# Designing a nanobody against a Cyclobacterium PglD domain protein

The site considered here, on a PglD N-terminal domain-containing protein from Cyclobacterium, poses a problem of mixed chemistry. Nonpolar loop residues lie among acidic, basic and amide side chains, so a binder must cover hydrophobic surface while finding partners for the polar groups it takes out of water. No experimental measurements are used; structures and binding effects are computational predictions.

Target sequence: MVIAGAGGHALEVLDVLISKNMASGVLFYDDLSTNTYFQETYPVVKNKEELKLRFEEDPHFIIGVGDCKARRYFHELFESLGGIHLAIHAKSSIVSDFAQLNQTDVFNFCFIGSNVVSGKGTMINSGSQVHHEVQIGQFSNINPGVQLIGKCHIGDNCSIGTGAIVLPKIKIGNNVTVGAGTVVTKDVPDNCTLVGVPGKVIKIA

Starting nanobody: QLQLVESGGGLVQAGGSMRLSCAASRNIILYFMGWHRQAPGKQRELVAKIYDTRAFYADSVKGRFTISRDNTKNTVYLQMNSLKVEDTAVYYCAAQRDGRDKLYWGQGTQVTVSS

Modelled complex:
């Protein structure tokens, strides 16, 4: 199995895999790394030709980067080389059997409620709560300690900052950045950044 | 609970073709679906796996077997062509929800390839 990226987020992915007894034979891919081993144990692959050959033996990969654009880049690149994207759900998280998470990573100590829907490549980071009937788009980052309250909607390519709170039924568009600790009290259009309590738009792209 | 029921097994001559079906009791869109086989006296082995449209095959069946799925019927298929005597086994449908550890199994269907 191949992990896309060998930086700080990859450390957290590796810890989840170890806890699930899934770390045997794991390789990391990072064409910018100078290291030949990750955590002194796991080989680092640095070229796409070698990666393609390894996918012929075991096609599975997990994304080991946190940035939305980098997550999409690795998903698309690795699939084009014959990879199959796996999601990971940490053992410490409670994920409803009625949630529909499409290739969405769930890190430690999360709660994912009934009838939650998420699109591919989305990441729900440690300590976040996603309440009933929340919808999340593709390749969105729900950073640590975020609270998404019932029936709210998050679009594609969003970054919801650490500790942010999104109130019930709020609709956040695509390509939105929510600053850390923000309380989102009103709908947010596409392509903007908001911060504060209550959340206010500070930049439109 | 997800229930899996295989069908389509039986006796076939070497060089022949056969199609296995696996009917799931629920929506399988977010599942890895697969076929495994167990020959007499051997361990169960992966034959093919599919998620969405991405498929993987064991080396022993590449070019001969094709896995496919019909999400509207909650059904997975294994098309087996150019069958060999060594393909004789009980074939099991398997399902695993992406991100989850639990693996669901069917009861299996016998495939016998005669020379």
């Amino acid at each position: 199995m191949v992990i896309a990226g060998a930086g700080g987020h990859a450390l957290e992915v590796l810890d989840v895999l170890i806890s699930k007894n899934m770390a045997s034979g794991v390789l990391f891919y990072d064409d910018l790394s100078t290291n030949t081993y990750f955590q002194e144990t796991y080989p680092v692959v640095k070229n796409k030709e070698e990666l393609k050959l390894r996918f012929e033996e075991d096609p599975h990969f997990i994304i080991g980067v946190g940035d939305c654009k980098a997550r999409r880049y690795f998903h698309e690149l690795f699939e084009s080389l014959g990879g199959i994207h796996l999601a990971i759900h940490a053992k410490s998280s409670i994920v409803s059997d009625f949630a529909q998470l499409n290739q969405t990573d769930v890190f430690n100590f999360c709660f994912i409620g009934s009838n939650v829907v998420s699109g591919k490549g989305t990441m729900i980071n440690s300590g976040s709560q996603v309440h009933h009937e929340v919808q999340i788009g593709q390749f969105s980052n729900i950073n640590p300690g975020v609270q998404l309250i019932g029936k709210c909607h998050i679009g594609d390519n969003c970054s919801i900052g650490t500790g942010a709170i999104v109130l019930p039924k709020i609709k956040i568009g695509n390509n939105v950045t929510v600053g850390a600790g923000t309380v989102v009290t009103k709908d947010v259009p596409d392509n903007c950044t908001l911060v504060g309590v209550p959340g206010k738009v500070i930049k439109i792209a | 609970q997800l229930q899996l029921v295989e069908s389509g097994g039986g006796l076939v001559q070497a060089g022949g073709s056969m199609r296995l079906s696996c009917a799931a009791s629920r929506n399988i869109i977010l599942y890895f679906m697969g076929w495994h086989r167990q020959a007499p006296g051997k361990q169960r082995e992966l034959v093919a796996k599919i998620y969405d449209t991405r498929a993987f095959y064991a080396d022993s069946v590449k070019g001969r077997f094709t896995i496919s799925r019909d999400n509207t019927k909650n059904t997975v298929y294994l098309q087996m062509n150019s069958l060999k005597v060594e393909d004789t086994a009980v074939y099991y449908c398997a399902a695993q929800r992406d991100g989850r550890d639990k693996l669901y199994w069917g009861q299996g269907t016998q495939v016998t390839v005669s020379s």

Residues are numbered sequentially along each chain, without an antibody numbering scheme. Each candidate is built on the current lead, initially the starting nanobody, and compared with it.

## 1. F32L, F56H and L103E

For the candidate carrying F32L, F56H and L103E, the predicted result is a large gain in binding. In CDR1, Phe32 rests against target Ile84 and Leu86, whereas Leu32 only grazes target His60. Binder Tyr51 takes over the hydrophobic pair and gives up its hydrogen bond to target Asn102. In CDR2, His56 keeps the contact with target Pro59 but exchanges Glu57 for Glu56. Binder position 103, in CDR3, has no lasting contact before or after.

The smaller leucine may let Tyr51 settle onto the nonpolar patch, although no edit can be credited alone. All three are carried forward.

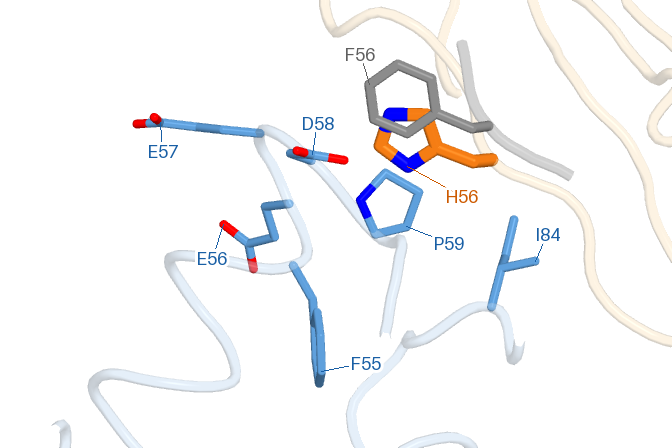
The F56H edit near target Glu56, Glu57 and Pro59, with the old side chain in gray, the new one in orange and target residues in blue. Only one of the repeated predictions is pictured each time, with dashes for its possible hydrogen bonds; some don't hold up in repeat predictions, and the text doesn't count them.

## 2. R54S

Against the current lead, R54S is predicted to leave binding about unchanged. Arg54 in CDR2 lies against target Glu79 and hydrogen-bonds to its backbone, while serine only brushes target Glu79, Gly83 and Ile84. The arginine's contacts therefore seem dispensable, perhaps because they barely repay the cost of ordering a long side chain. The edit is not kept.

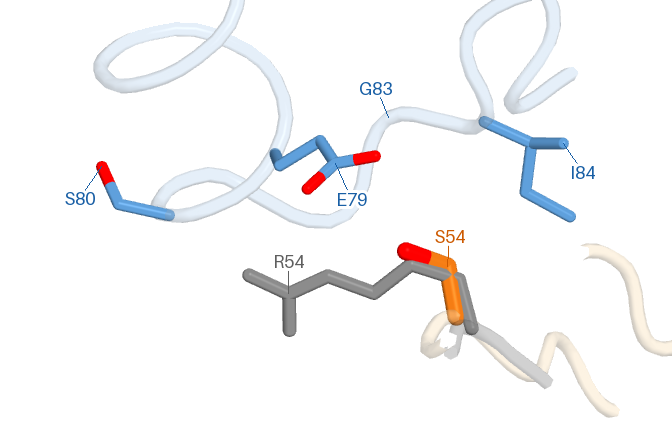
The R54S edit beside target Glu79, Gly83 and Ile84.

## 3. R54K, D98M and D101F

Together, R54K, D98M and D101F severely hurt predicted binding. In the current lead's CDR3, Asp98 hydrogen-bonds to the backbone of target Ala87, and Asp101 forms a salt bridge with target Lys20. The candidate cannot be placed reliably, so its contacts are unknown. Neither methionine nor phenylalanine can stand in for a carboxylate, which makes them likelier causes than the edit at the tolerant position 54.

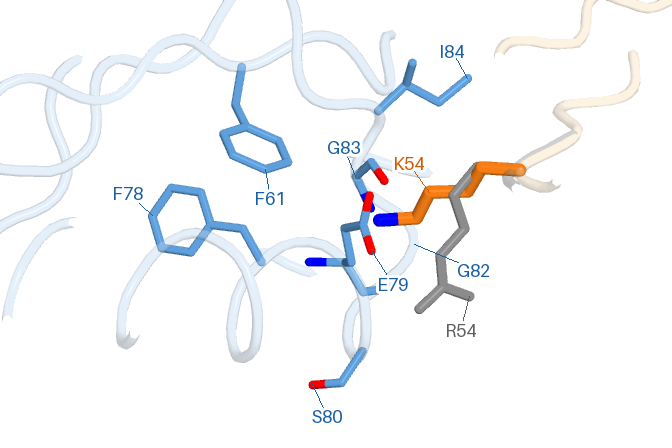
The R54K edit near target Glu79 and Ile84, with the candidate overlaid on the current lead's pose.

## 4. R97K

If R97K is tested, it is expected to come out far behind the current lead. Binder Arg97, in CDR3, hydrogen-bonds to the backbone of target Asp97 and Ala99 and rests against that aspartate. Lysine retains only the bond to target Asp97. Since the positive charge is conserved, the loss suggests that this loop needs the broad guanidinium group, which can bridge separate backbone carbonyls.

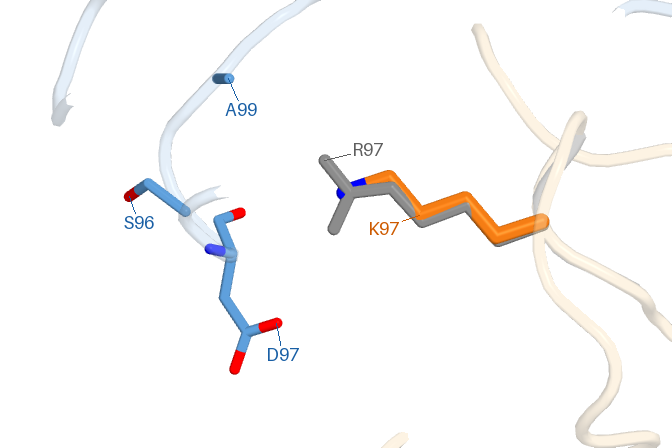
The R97K edit beside target Ser96, Asp97 and Ala99.

## 5. L32S

With L32S, the binder is predicted to hold the target far less firmly. Binder Leu32 makes only glancing contact with target His60, and the serine candidate has no dependable bound arrangement. Direct contacts do not explain so large a loss. A hydrophobic residue here may instead support the neighbouring binder loops.

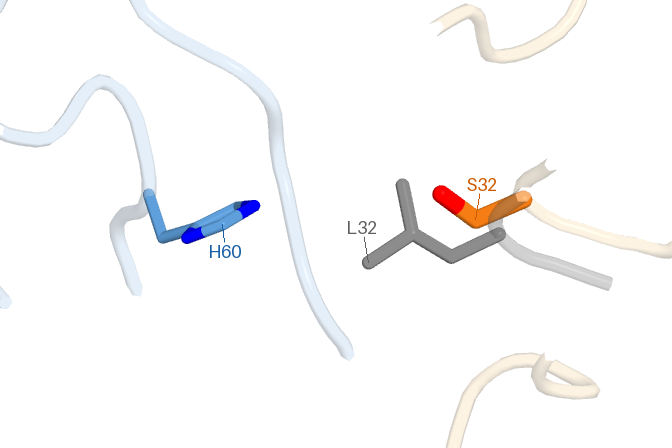
The L32S edit near target His60.

## 6. D52N, R97A and D98P

For D52N, R97A and D98P combined, the computed result is a large loss in binding relative to the current lead. Asparagine cannot preserve the salt bridge from binder Asp52 to target Lys120, and alanine lacks the group through which Arg97 reaches the target backbone. Proline removes the Asp98 carboxylate and may also distort CDR3. The bound geometry is uncertain, and these effects cannot be separated.

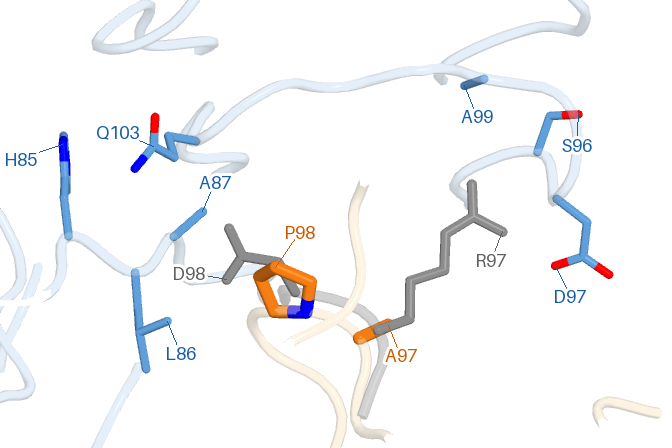
The D98P and R97A edits superposed on the current lead's pose, near target Leu86, Ala87, Asp97 and Ala99.

## 7. Y51Q, H56V and D98A

The edits Y51Q, H56V and D98A are predicted to make a much poorer binder. In the current lead, Tyr51 covers target Ile84, Leu86 and Gln103, His56 meets target Glu56 and Pro59, and Asp98 engages target Leu86 and Ala87. No trustworthy complex emerges for the candidate. Losing either ring or the carboxylate could contribute.

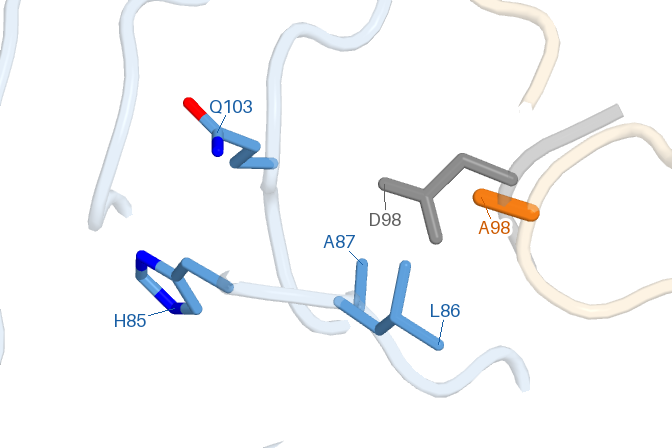
The D98A edit near target Leu86 and Ala87, shown in the current lead's pose.

## 8. L30T

The L30T candidate is expected to come out ahead of the current lead. In CDR1, Leu30 lies against target Gln100 and Asn102, while Thr30 meets target Gln100 and Leu101. A shorter, partly polar side chain may suit this amide-rich loop better, although no new hydrogen bond appears. The edit is carried forward.

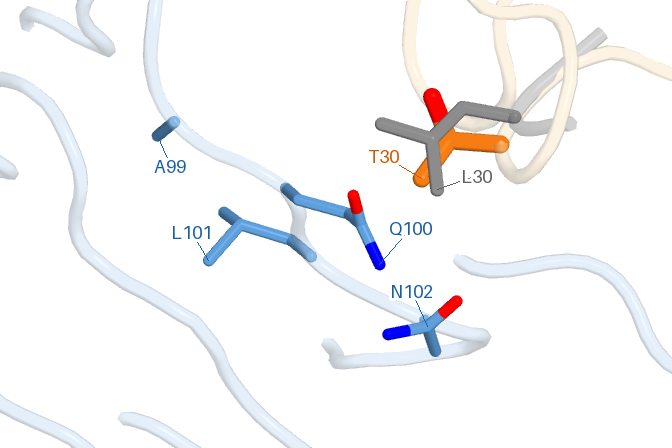
The L30T edit beside target Gln100, Leu101 and Asn102.

## 9. A55G, H56Y and R97K

With A55G, H56Y and R97K, the modelled hold on the target is far weaker. In the current lead, Ala55 grazes target Ile84 and His56 sits against target Pro59; the candidate's own contacts cannot be assigned. R97K is damaging alone in candidate 4 and may suffice here, leaving the effect of the CDR2 edits open.

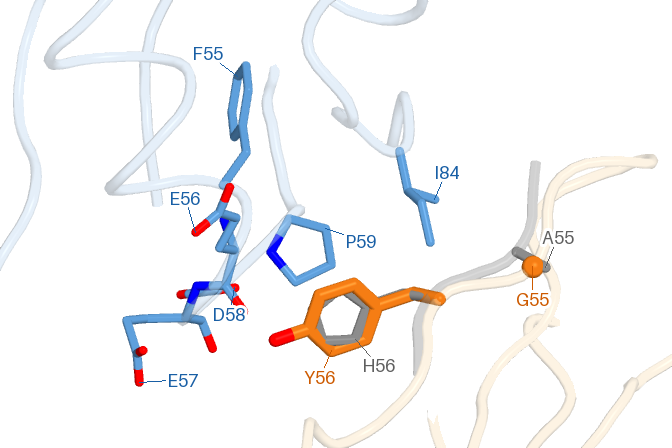
The H56Y and A55G edits mapped onto the current lead's pose, near target Glu56, Pro59 and Ile84.

## 10. D52S, T53G and R54K

For D52S, T53G and R54K, the predicted result is approximate parity with the current lead. Binder Asp52 pairs with target Lys120 but also lies near the like-charged target Glu79. Ser52 sheds both interactions and hydrogen-bonds to target Gln103, so gains and losses may cancel. Gly53 has no persistent contact, and Lys54 still touches target Glu79 without the backbone hydrogen bond. None of these edits is kept.

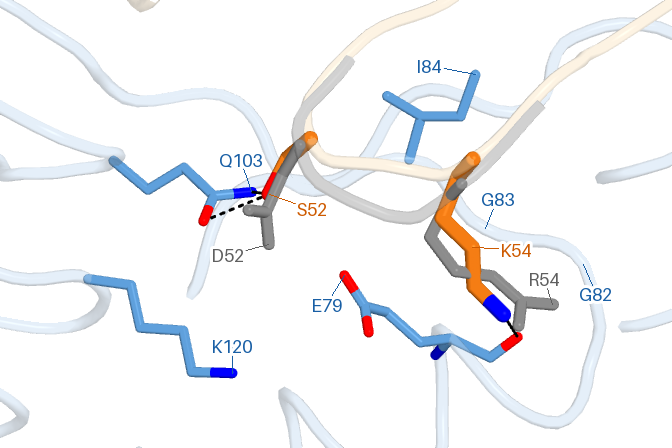
The R54K and D52S edits among target Glu79, Gln103 and Lys120.

## 11. R100G

The R100G edit hurts predicted binding. Arg100 in CDR3 forms a salt bridge with target Asp97 and a hydrogen bond to the backbone of target Val95, and glycine supplies neither. Binder Arg97 also shifts a backbone hydrogen bond from target Asp97 to Ser96, suggesting that the arginines secure this loop together.

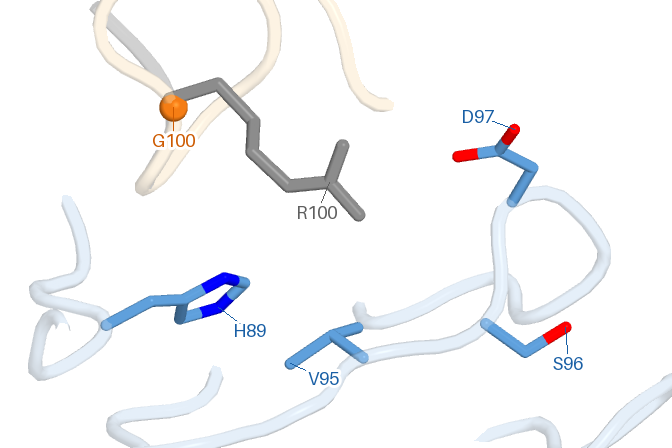
The R100G edit beside target Val95, Ser96 and Asp97.

## 12. T53D

If T53D is tested, it is expected to come out roughly level with the current lead. Binder Thr53 scarcely reaches target Glu79, and aspartate places a like charge near it. Binder Asp52 loses contact with target Gln103, and Arg54 loses its bond to the Glu79 backbone. This tolerance suggests a loosely held, perhaps solvated region. Thr53 is retained.

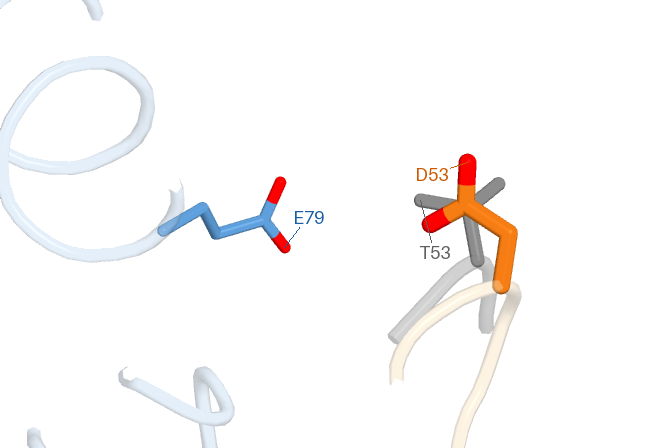
The T53D edit next to target Glu79.

## 13. H56L, D98F and G99K

With H56L, D98F and G99K, the binder is predicted to hold the target much less firmly. The edits remove the binder's ring against target Pro59 and its carboxylate at target Ala87. They also put a long cation where Gly99 skims target Lys20, Ala87 and His89. Crowding or repulsion is plausible, but there is no reliable bound structure to confirm either.

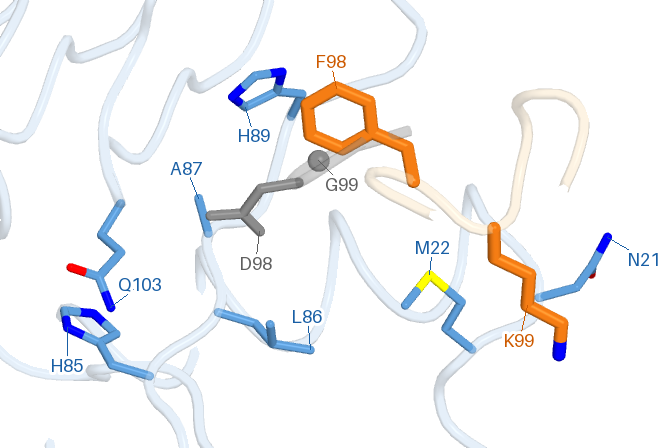
The D98F and G99K edits overlaid on the current lead's pose, near target Leu86, Ala87 and His89.

## 14. D52S, H56Y and R97V

For D52S, H56Y and R97V, the computed outcome is a large loss in binding. The candidate's placement is unresolved, but valine cannot reproduce the bonds from binder Arg97 to target Asp97 and Ala99. Because D52S is tolerated within candidate 10, R97V is the likelier cause, though tyrosine near target Pro59 may contribute.

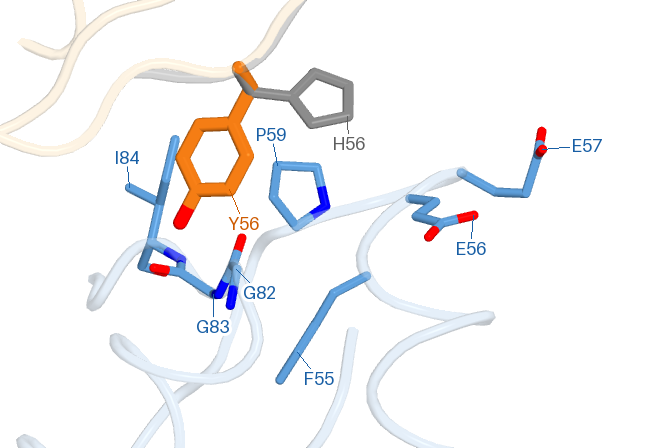
The H56Y edit near target Glu56, Glu57 and Pro59, superposed on the current lead's pose.

## 15. R54I, A55V and H56W

Against the current lead, R54I, A55V and H56W are predicted to give a far poorer binder. Ile54 lies against target Glu79 and Ile84 without the arginine's hydrogen bond, and Val55 loses the alanine's faint contact with target Ile84. Trp56 stays on target Pro59 and adds a hydrogen bond to the backbone of target Glu56. These contacts do not account for the loss; bulky and branched neighbours may strain CDR2.

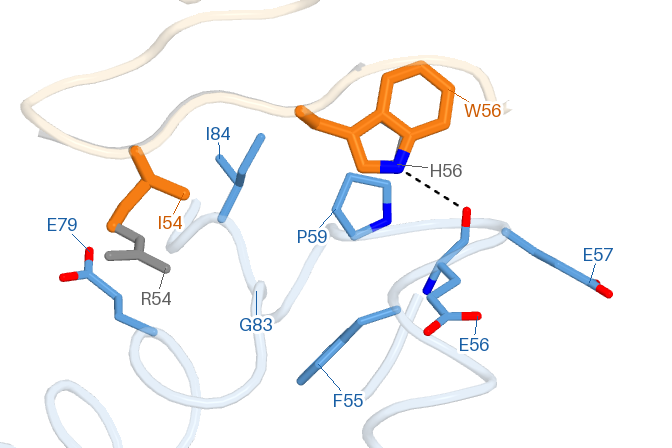
The H56W and R54I edits among target Glu56, Pro59, Glu79 and Ile84.

## The resulting design and the preferences of the site

Candidate 8 is the best design overall. It carries L30T, F32L, F56H and L103E, has a confidently modelled interface, and is predicted to bind far better than the starting nanobody.

Final sequence: QLQLVESGGGLVQAGGSMRLSCAASRNIITYLMGWHRQAPGKQRELVAKIYDTRAHYADSVKGRFTISRDNTKNTVYLQMNSLKVEDTAVYYCAAQRDGRDKEYWGQGTQVTVSS

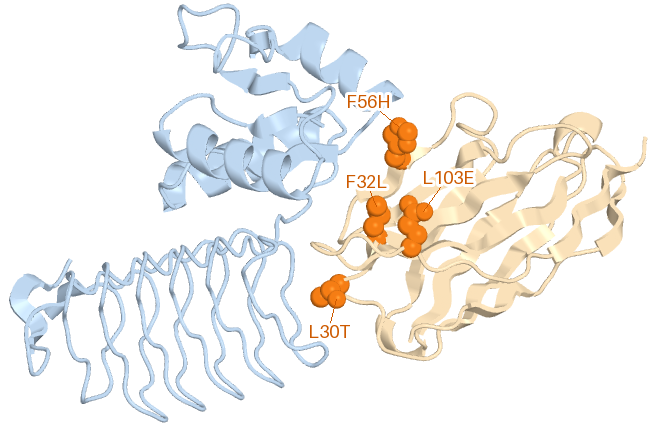
The final complex, with the target in pale blue, the binder in pale orange and side chains that differ from the start as orange spheres.

The predictions most clearly favor arginine at binder positions 97 and 100, facing the target loop from Val95 to Ala99. They also favor leucine over serine at binder position 32, and threonine over leucine at position 30.

Evidence from combined edits is less direct. It supports keeping binder Tyr51 over target Ile84 and Leu86, His56 against target Pro59, Asp98 at the backbone of target Ala87, and Asp101 opposite target Lys20. Binder positions 52 to 54 accept several small or polar replacements without predicted gain.

The predictions argue against replacing Arg97, even with lysine, or removing the Arg100 side chain. More tentatively, they disfavor nonpolar substitutes for the CDR3 aspartates and added hydrophobic bulk across binder positions 54 to 56.